Q: The target is an HPt (histidine-containing phosphotransfer) domain-containing protein from Treponema.

Target sequence: MNVKDFYDQIDGDYDDVLERFGDESLVKRFALKFLSDDSFNALEKKINSRDVQEKFRAAHTFKGVCANLGFSRLFNYSSELTELFRAGRTDGETELFEKLRNQYALTVDSLKNLQLD

Starting nanobody sequence: EVQLVESGGGLVQPGGSLTLSCAASGSGVSKYFMAWYRQAPGKKRELVAGIDSDGETFYMDSVKGRFTISRDNAKNSVYLQMNSLRAEDTAVYYCAAIDLRKGGSIYWGQGTLVTVSS

This is the structural model for those sequences.
Amino acid sequence: MNVKDFYDQIDGDYDDVLERFGDESLVKRFALKFLSDDSFNALEKKINSRDVQEKFRAAHTFKGVCANLGFSRLFNYSSELTELFRAGRTDGETELFEKLRNQYALTVDSLKNLQLD
Amino acid sequence: EVQLVESGGGLVQPGGSLTLSCAASGSGVSKYFMAWYRQAPGKKRELVAGIDSDGETFYMDSVKGRFTISRDNAKNSVYLQMNSLRAEDTAVYYCAAIDLRKGGSIYWGQGTLVTVSS
Repeated sequence: MNVKDFYDQIDGDYDDVLERFGDESLVKRFALKFLSDDSFNALEKKINSRDVQEKFRAAHTFKGVCANLGFSRLFNYSSELTELFRAGRTDGETELFEKLRNQYALTVDSLKNLQLD
Repeated sequence: EVQLVESGGGLVQPGGSLTLSCAASGSGVSKYFMAWYRQAPGKKRELVAGIDSDGETFYMDSVKGRFTISRDNAKNSVYLQMNSLRAEDTAVYYCAAIDLRKGGSIYWGQGTLVTVSS
């Protein structure tokens, strides 16, 4: 599949990313760099932390990666976590993180298929 | 935070050559995808050339074989060698640093004007 089909599969914003980076092959290369990004794993390690500011910083970092790459669903879920932690709250974080984890797994699987092409 | 300053723009005849330089400060450039973009009047900004942290290069089709991007991490600088210049290469050229590991933030320089005219 091509990079536009990848964005359709994950319900991402291909047009925004293409305009931001200015080249389809660059969009593909930058999307594939997500496979080596550590910000999700950093967030996962912090989700059980008692330090809500550490959770906030990890969620905010991951949200920014998703925003720049046009991964709209990941951005939305991580934005919800970011705002929860910004407010110093953790109620409901487990359900929100599980939604994020499920979408992350889908996105990674789709990227692996893009990489094989 | 990285700050970028371009230099080397100017007026050049068709078929001529020009070297653009991009000096960075505030942090080193070794970790960024470094790129040159250009914007001609009335047109969208477009990628001209890029070089990632491992040295792999990218070029738009119209500049392949004429332009060469390079980086010198020790001098904290990125260069664009432009040969066989054409009128359609006339634009403001921008250096960009793209941090794919910190949310893909793009840091822009101020731009340098290249005019290719007789």

A: All structures and binding changes here are computed predictions, unconfirmed by measurement.

Q: Numbering sequentially along each chain, what does the binder substitution R101S do to affinity?

A: It raises predicted affinity, and the variant becomes the template, the design carried forward. In CDR3, R101 has no stable target contact, while serine grazes target D37. Binder G103 loses a backbone hydrogen bond to target N68, so the contacts don't explain the gain.

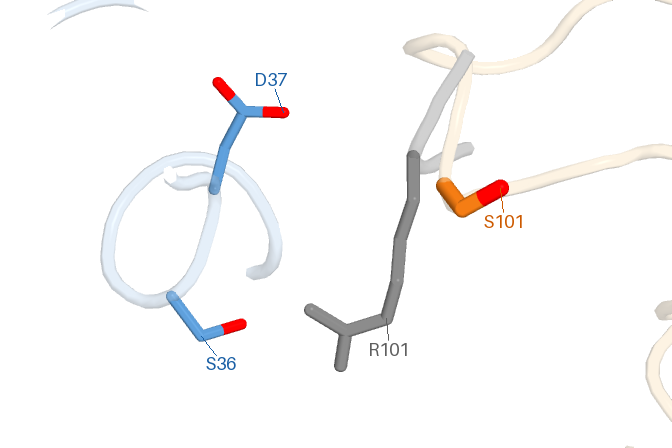
R101S near target S36 and D37, with the old side chain gray, the new one orange and target residues blue. Dashes in these pictures mark polar contacts in a single prediction; the text follows the consensus of the predictions, so the two can differ.

Q: What is the binding consequence of G28S with K102R?

A: None is predicted, so the template stays. Position 28 in CDR1 makes no lasting contact either way. Position 102 in CDR3 hydrogen-bonds to target N68 through backbone, which arginine preserves.

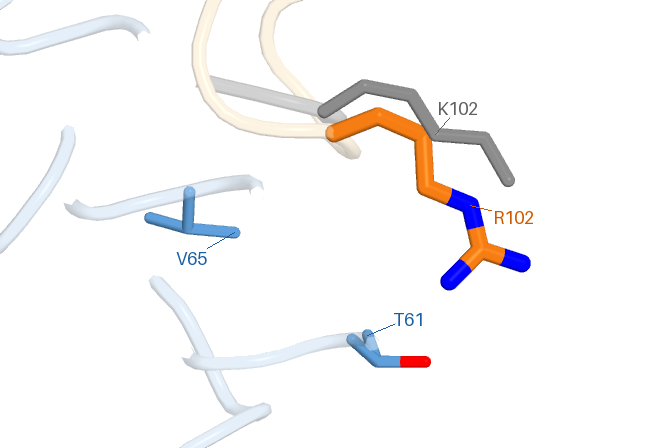
K102R with target T61 and V65.

Q: Would G103I disrupt binding?

A: Yes, predicted binding weakens, and glycine stays. In CDR3, G103 lightly touches target F21, V65, N68 and L69, whereas isoleucine brushes only G64 and N68. A branched side chain may not fit where glycine sits.

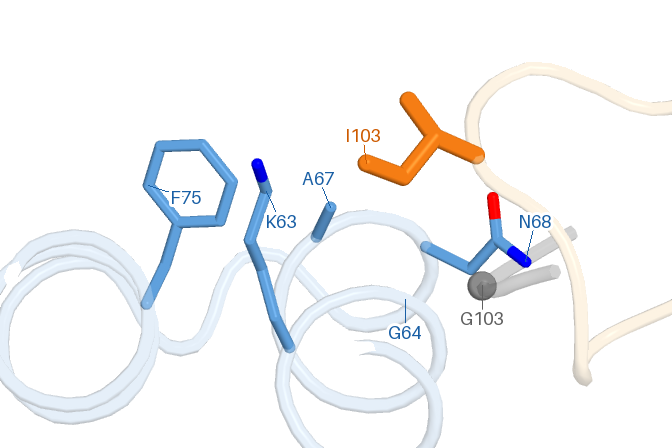
G103I, with the old binder laid onto the new pose, near target K63, G64, A67, N68 and F75.

Q: With I106D, would the binder hold on more firmly?

A: No, far less firmly in the prediction, so I106 stays. This CDR3 residue rests against target R20 and F21, while the aspartate variant cannot be placed reliably. Despite the nearby arginine, a negative charge seems a poor replacement for nonpolar packing.

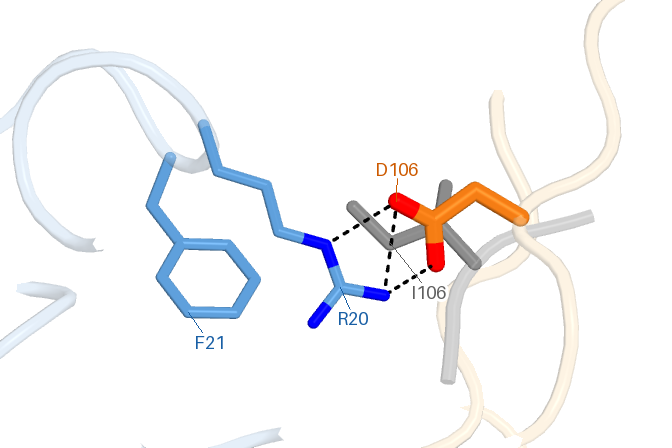
I106D with target R20 and F21.

Q: Which way does affinity move with L100P?

A: Upward, as modelled, and proline joins the template. Leucine in CDR3 lies against target F30 and K33. Proline only skims them, and binder E56 loses its salt bridge to target R29. The benefit may instead come from proline's ring restricting the loop to a suitable shape.

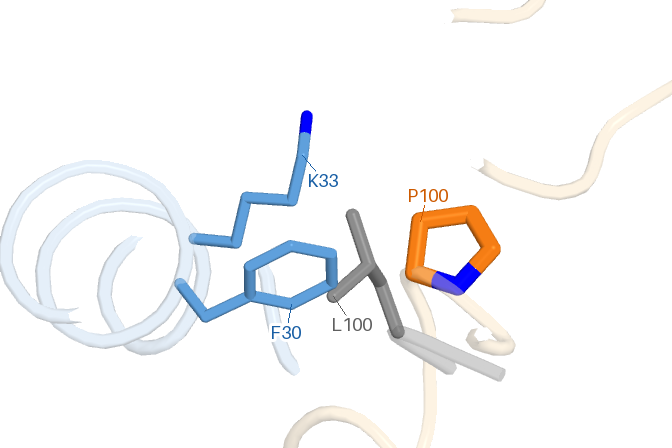
L100P with target F30 and K33.

Q: Does F58W with I106V make a stronger or weaker binder than the template?

A: A far weaker one by prediction, so neither is kept. Beforehand, F58 in CDR2 grazes target R29 and binder I106 packs against target R20 and F21. Afterwards, no dependable pose emerges. Added bulk at 58 or a missing carbon at 106 could be responsible.

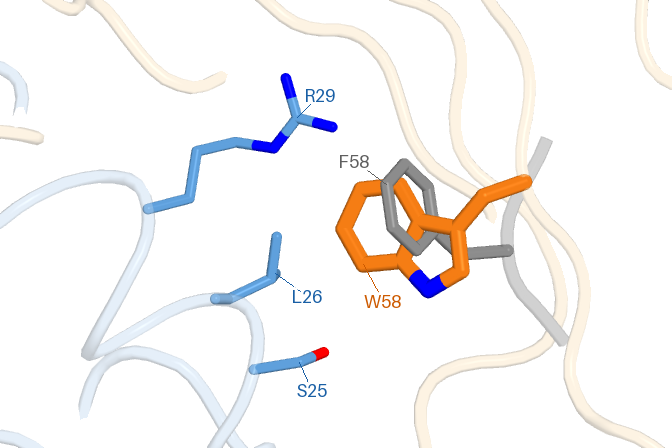
F58W with target S25, L26 and R29.

Q: What do F33Y and I98M together do to affinity?

A: They sharply lower predicted affinity and are dropped. Either ring at 33 in CDR1 meets target L26 and F30. Methionine at 98 in CDR3 keeps isoleucine's contacts with target F21 and F30 and adds L26. The contacts don't explain the loss, though burying a hydroxyl or ordering a flexible methionine could be costly.

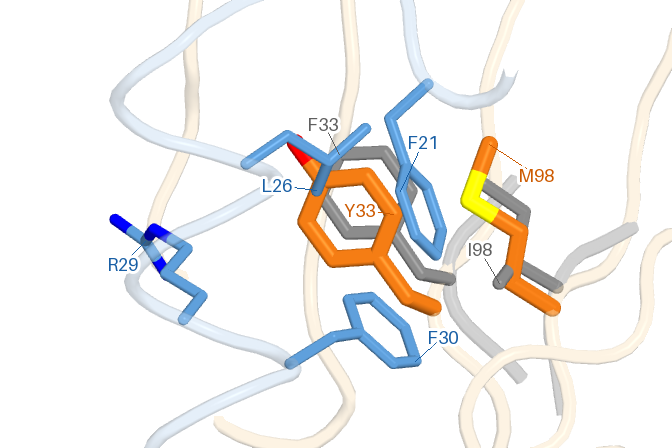
F33Y and I98M with target F21, L26, R29 and F30.

Q: What follows from Y32L with S105L?

A: Improvement, as computed, and both enter the template. Position 32 in CDR1 has no steady contact either way. At 105 in CDR3, a hydrogen bond to target N68 gives way to leucine packing against it. Binder P100 settles onto target F30, while binder G104 loses a backbone hydrogen bond to target R20. Better packing may outweigh the lost bonds, but this step isolates neither substitution.

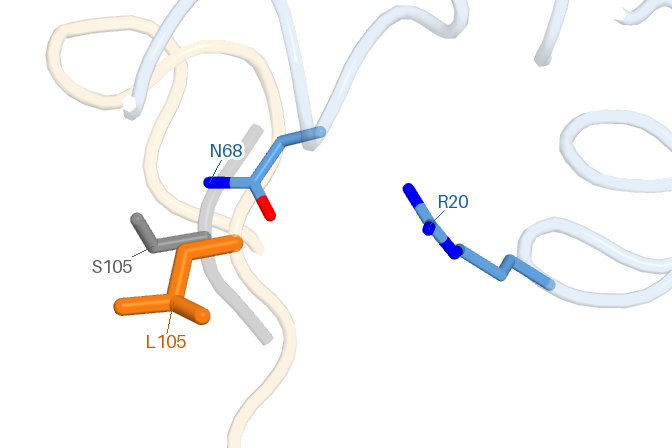
S105L with target R20 and N68.

Q: Would G28T disrupt binding?

A: No, predicted binding looks undisturbed, and the template is unchanged. Neither residue engages the target from this CDR1 position. Binder F58 gains packing against target R29, without evident benefit.

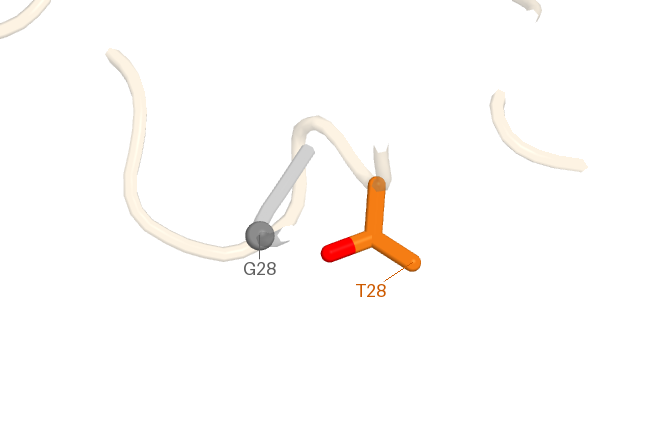
G28T, with no target residue close enough to draw.

Q: Would L105I give a firmer hold?

A: No, a much looser one is predicted, so leucine stays. It nestles against target N68, which its isomer hardly reaches. Isoleucine branches right beside the backbone, which may strain the loop or misdirect the side chain.

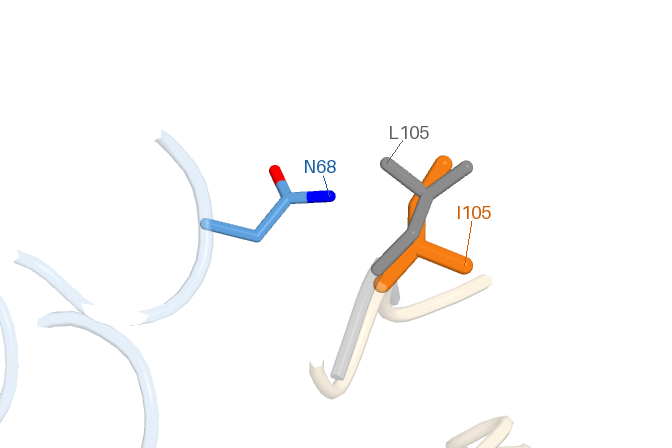
L105I with target N68.

Q: In which direction do V29I and F58I move affinity?

A: Upward in the prediction, and the template takes both. Position 29 in CDR1 has no persistent contact before or after. At 58, packing shifts from target D23 and S25 to L26, plausibly a better partner for a nonpolar side chain, though V29I could contribute indirectly.

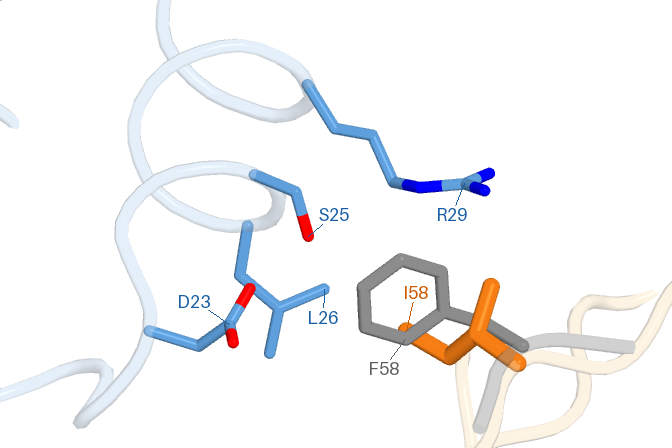
F58I with target D23, S25, L26 and R29.

Q: Is the P100L variant stronger or weaker than the template?

A: Much weaker, as modelled, so proline stays. Leucine keeps target F30 and regains K33, but binder I98 loses its packing with target F21, and binder L105 with target N68. This suggests that proline positions the rest of CDR3.

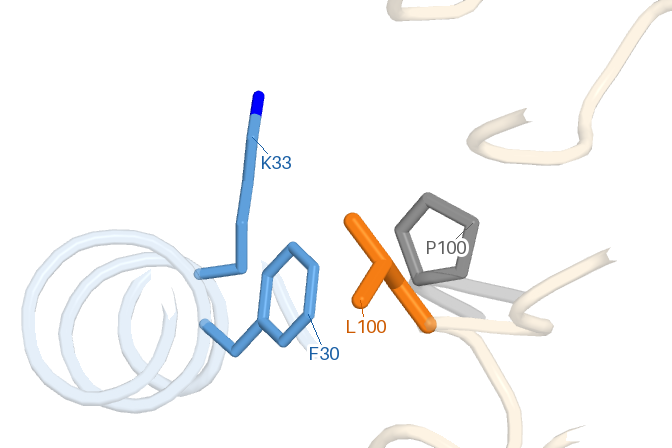
P100L with target F30 and K33.

Q: What does I106D do to affinity on this template?

A: It again lowers predicted affinity steeply and is discarded. Isoleucine still lies against target R20 and F21, and aspartate again leaves the pose uncertain. The intervening substitutions apparently don't make that packing dispensable.

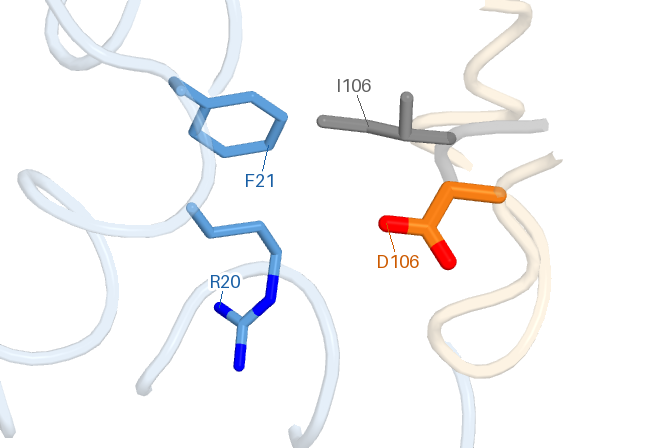
I106D beside target R20 and F21.

Q: Which word describes the effect of D52W with G103H?

A: Decline, predicted to be large, so neither is adopted. In CDR2, D52 trades its salt bridge with target R29 for tryptophan packing against L26, R29 and F30. Binder H103 replaces glycine's light touches with packing against target V65 and a backbone hydrogen bond to N68. Binder E56 regains its bridge to target R29, but binder F33 and L105 lose their packing with target R29 and N68 respectively. Either bulky newcomer may displace useful contacts.

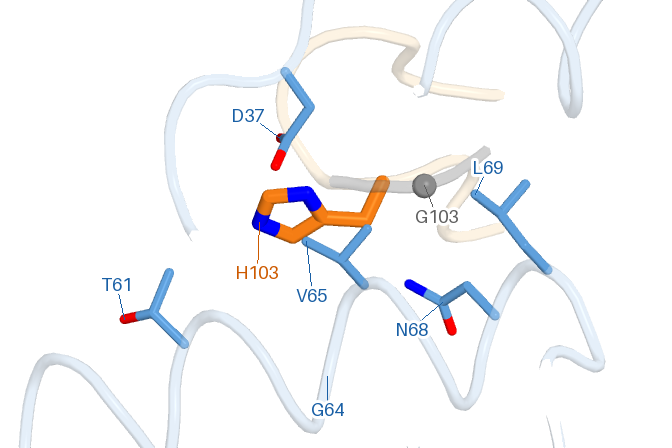
G103H with target D37, T61, G64, V65, N68 and L69.

Q: Would G103F alone disrupt binding?

A: Yes, severely in the prediction, and glycine remains. Where glycine only brushes the surface, phenylalanine presses against target K33, D37, V65 and L69, but binder L105 comes off target N68. Filling this space probably shifts the loop.

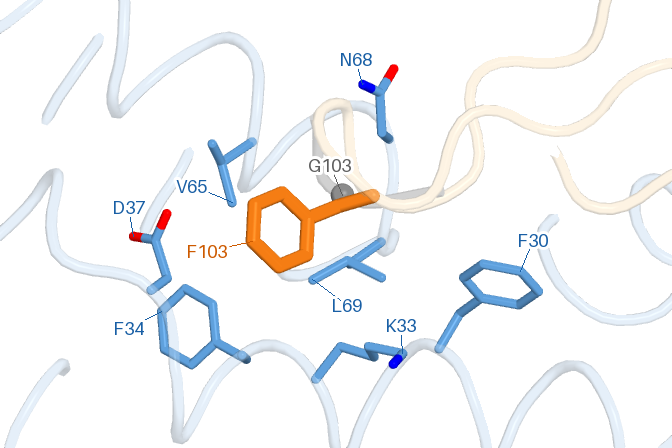
G103F with target F30, K33, F34, D37, V65, N68 and L69.

Q: Would the binder grip more firmly with P100V?

A: No, it is expected to grip far less firmly, so proline is retained. Valine also rests on target F30, yet binder I98 loses target F21, as it does with leucine at 100. That again points to proline's backbone constraint.

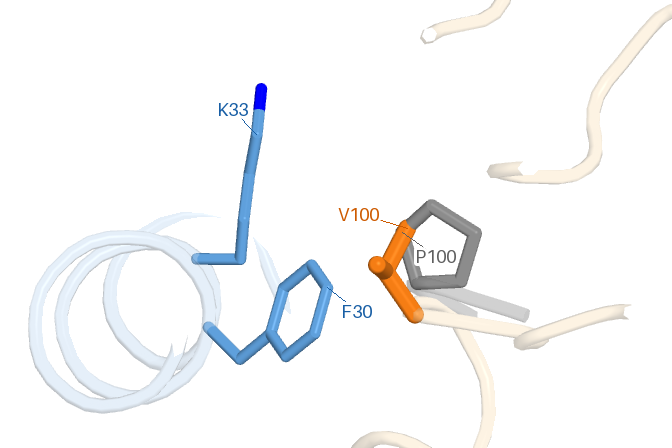
P100V with target F30 and K33.

Q: Where does affinity go with K102R and L105K?

A: Predicted affinity stays put, as does the template. Position 102 keeps its backbone hydrogen bond to target N68, while lysine at 105 only grazes N68 where leucine packs. Unless R102 compensates, losing that packing cannot alone explain L105I, which makes isoleucine's branching the likelier cause.

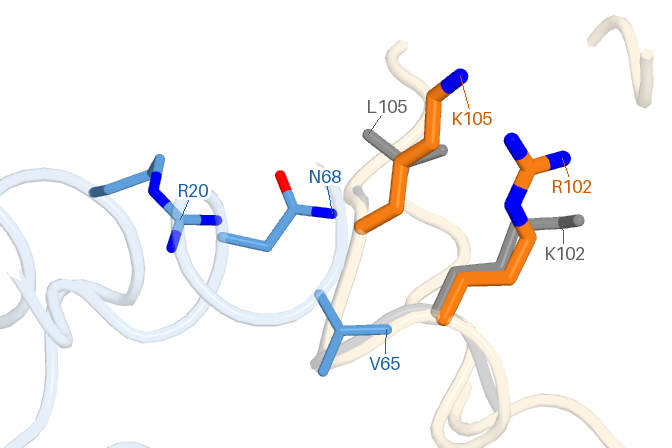
K102R and L105K with target R20, V65 and N68.

Q: Is the binder stronger or weaker with I98L and G104E?

A: Far weaker, as computed, and neither is kept. In the template's CDR3, I98 sits against target F21 and F30, and G104 skims those rings and target R20. The variant has no trustworthy pose. Altered branching at 98 or a charge beside the rings could be the cause, but this step cannot separate them.

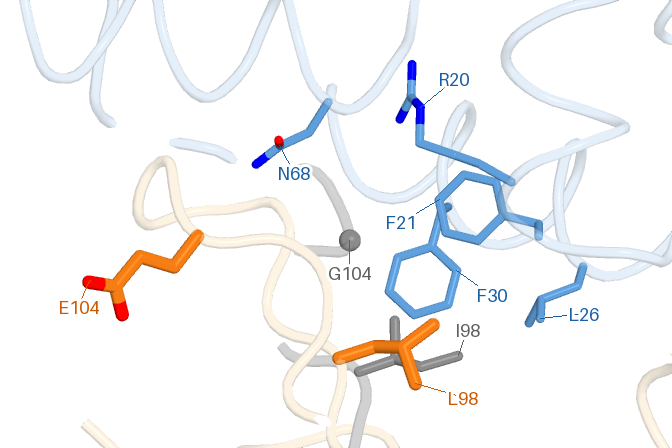
I98L and G104E with target R20, F21, L26, F30 and N68.

Q: Which design is best overall?

A: The template carrying V29I, Y32L, F58I, L100P, R101S and S105L. It is predicted to bind far better than the start, with a confidently modelled interface.

Final sequence: EVQLVESGGGLVQPGGSLTLSCAASGSGISKLFMAWYRQAPGKKRELVAGIDSDGETIYMDSVKGRFTISRDNAKNSVYLQMNSLRAEDTAVYYCAAIDPSKGGLIYWGQGTLVTVSS

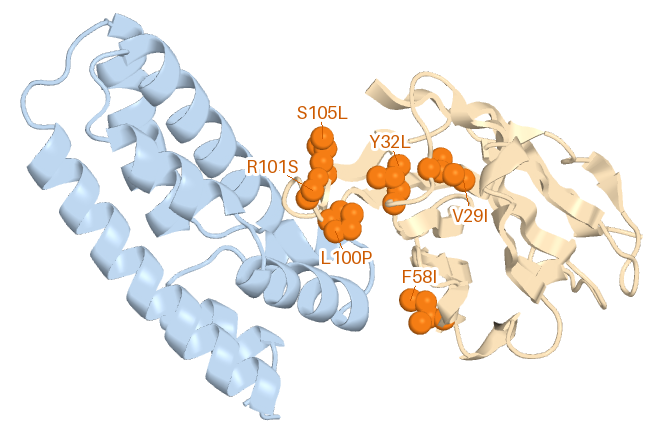
The final complex, with the target pale blue, the binder pale orange and side chains that differ from the start as orange spheres.

Q: What does this target want from a binder?

A: The predictions favor closely fitted nonpolar side chains over target F21, L26 and F30, supplied by binder F33, I58, I98 and I106. Binder framework residues Y37 and L47, never varied here, also cover this patch, with Y37 hydrogen-bonding to the backbone of target F21. The polar links are a salt bridge from binder D52 to target R29 and a backbone hydrogen bond from lysine or arginine at 102 to target N68.

In CDR3, the predictions favor proline at 100, serine over arginine at 101, glycine at 103 and leucine at 105, where lysine also seems tolerated. They disfavor leucine or valine at 100, bulk at 103, isoleucine at 105 and aspartate at 106. Substitutions at 33, 52, 98 and 104, along with F58W and I106V, fare poorly but appear only in pairs, so those warnings are less certain. Overall, the predictions favor preserving the fit of CDR3 over adding contacts that disturb it.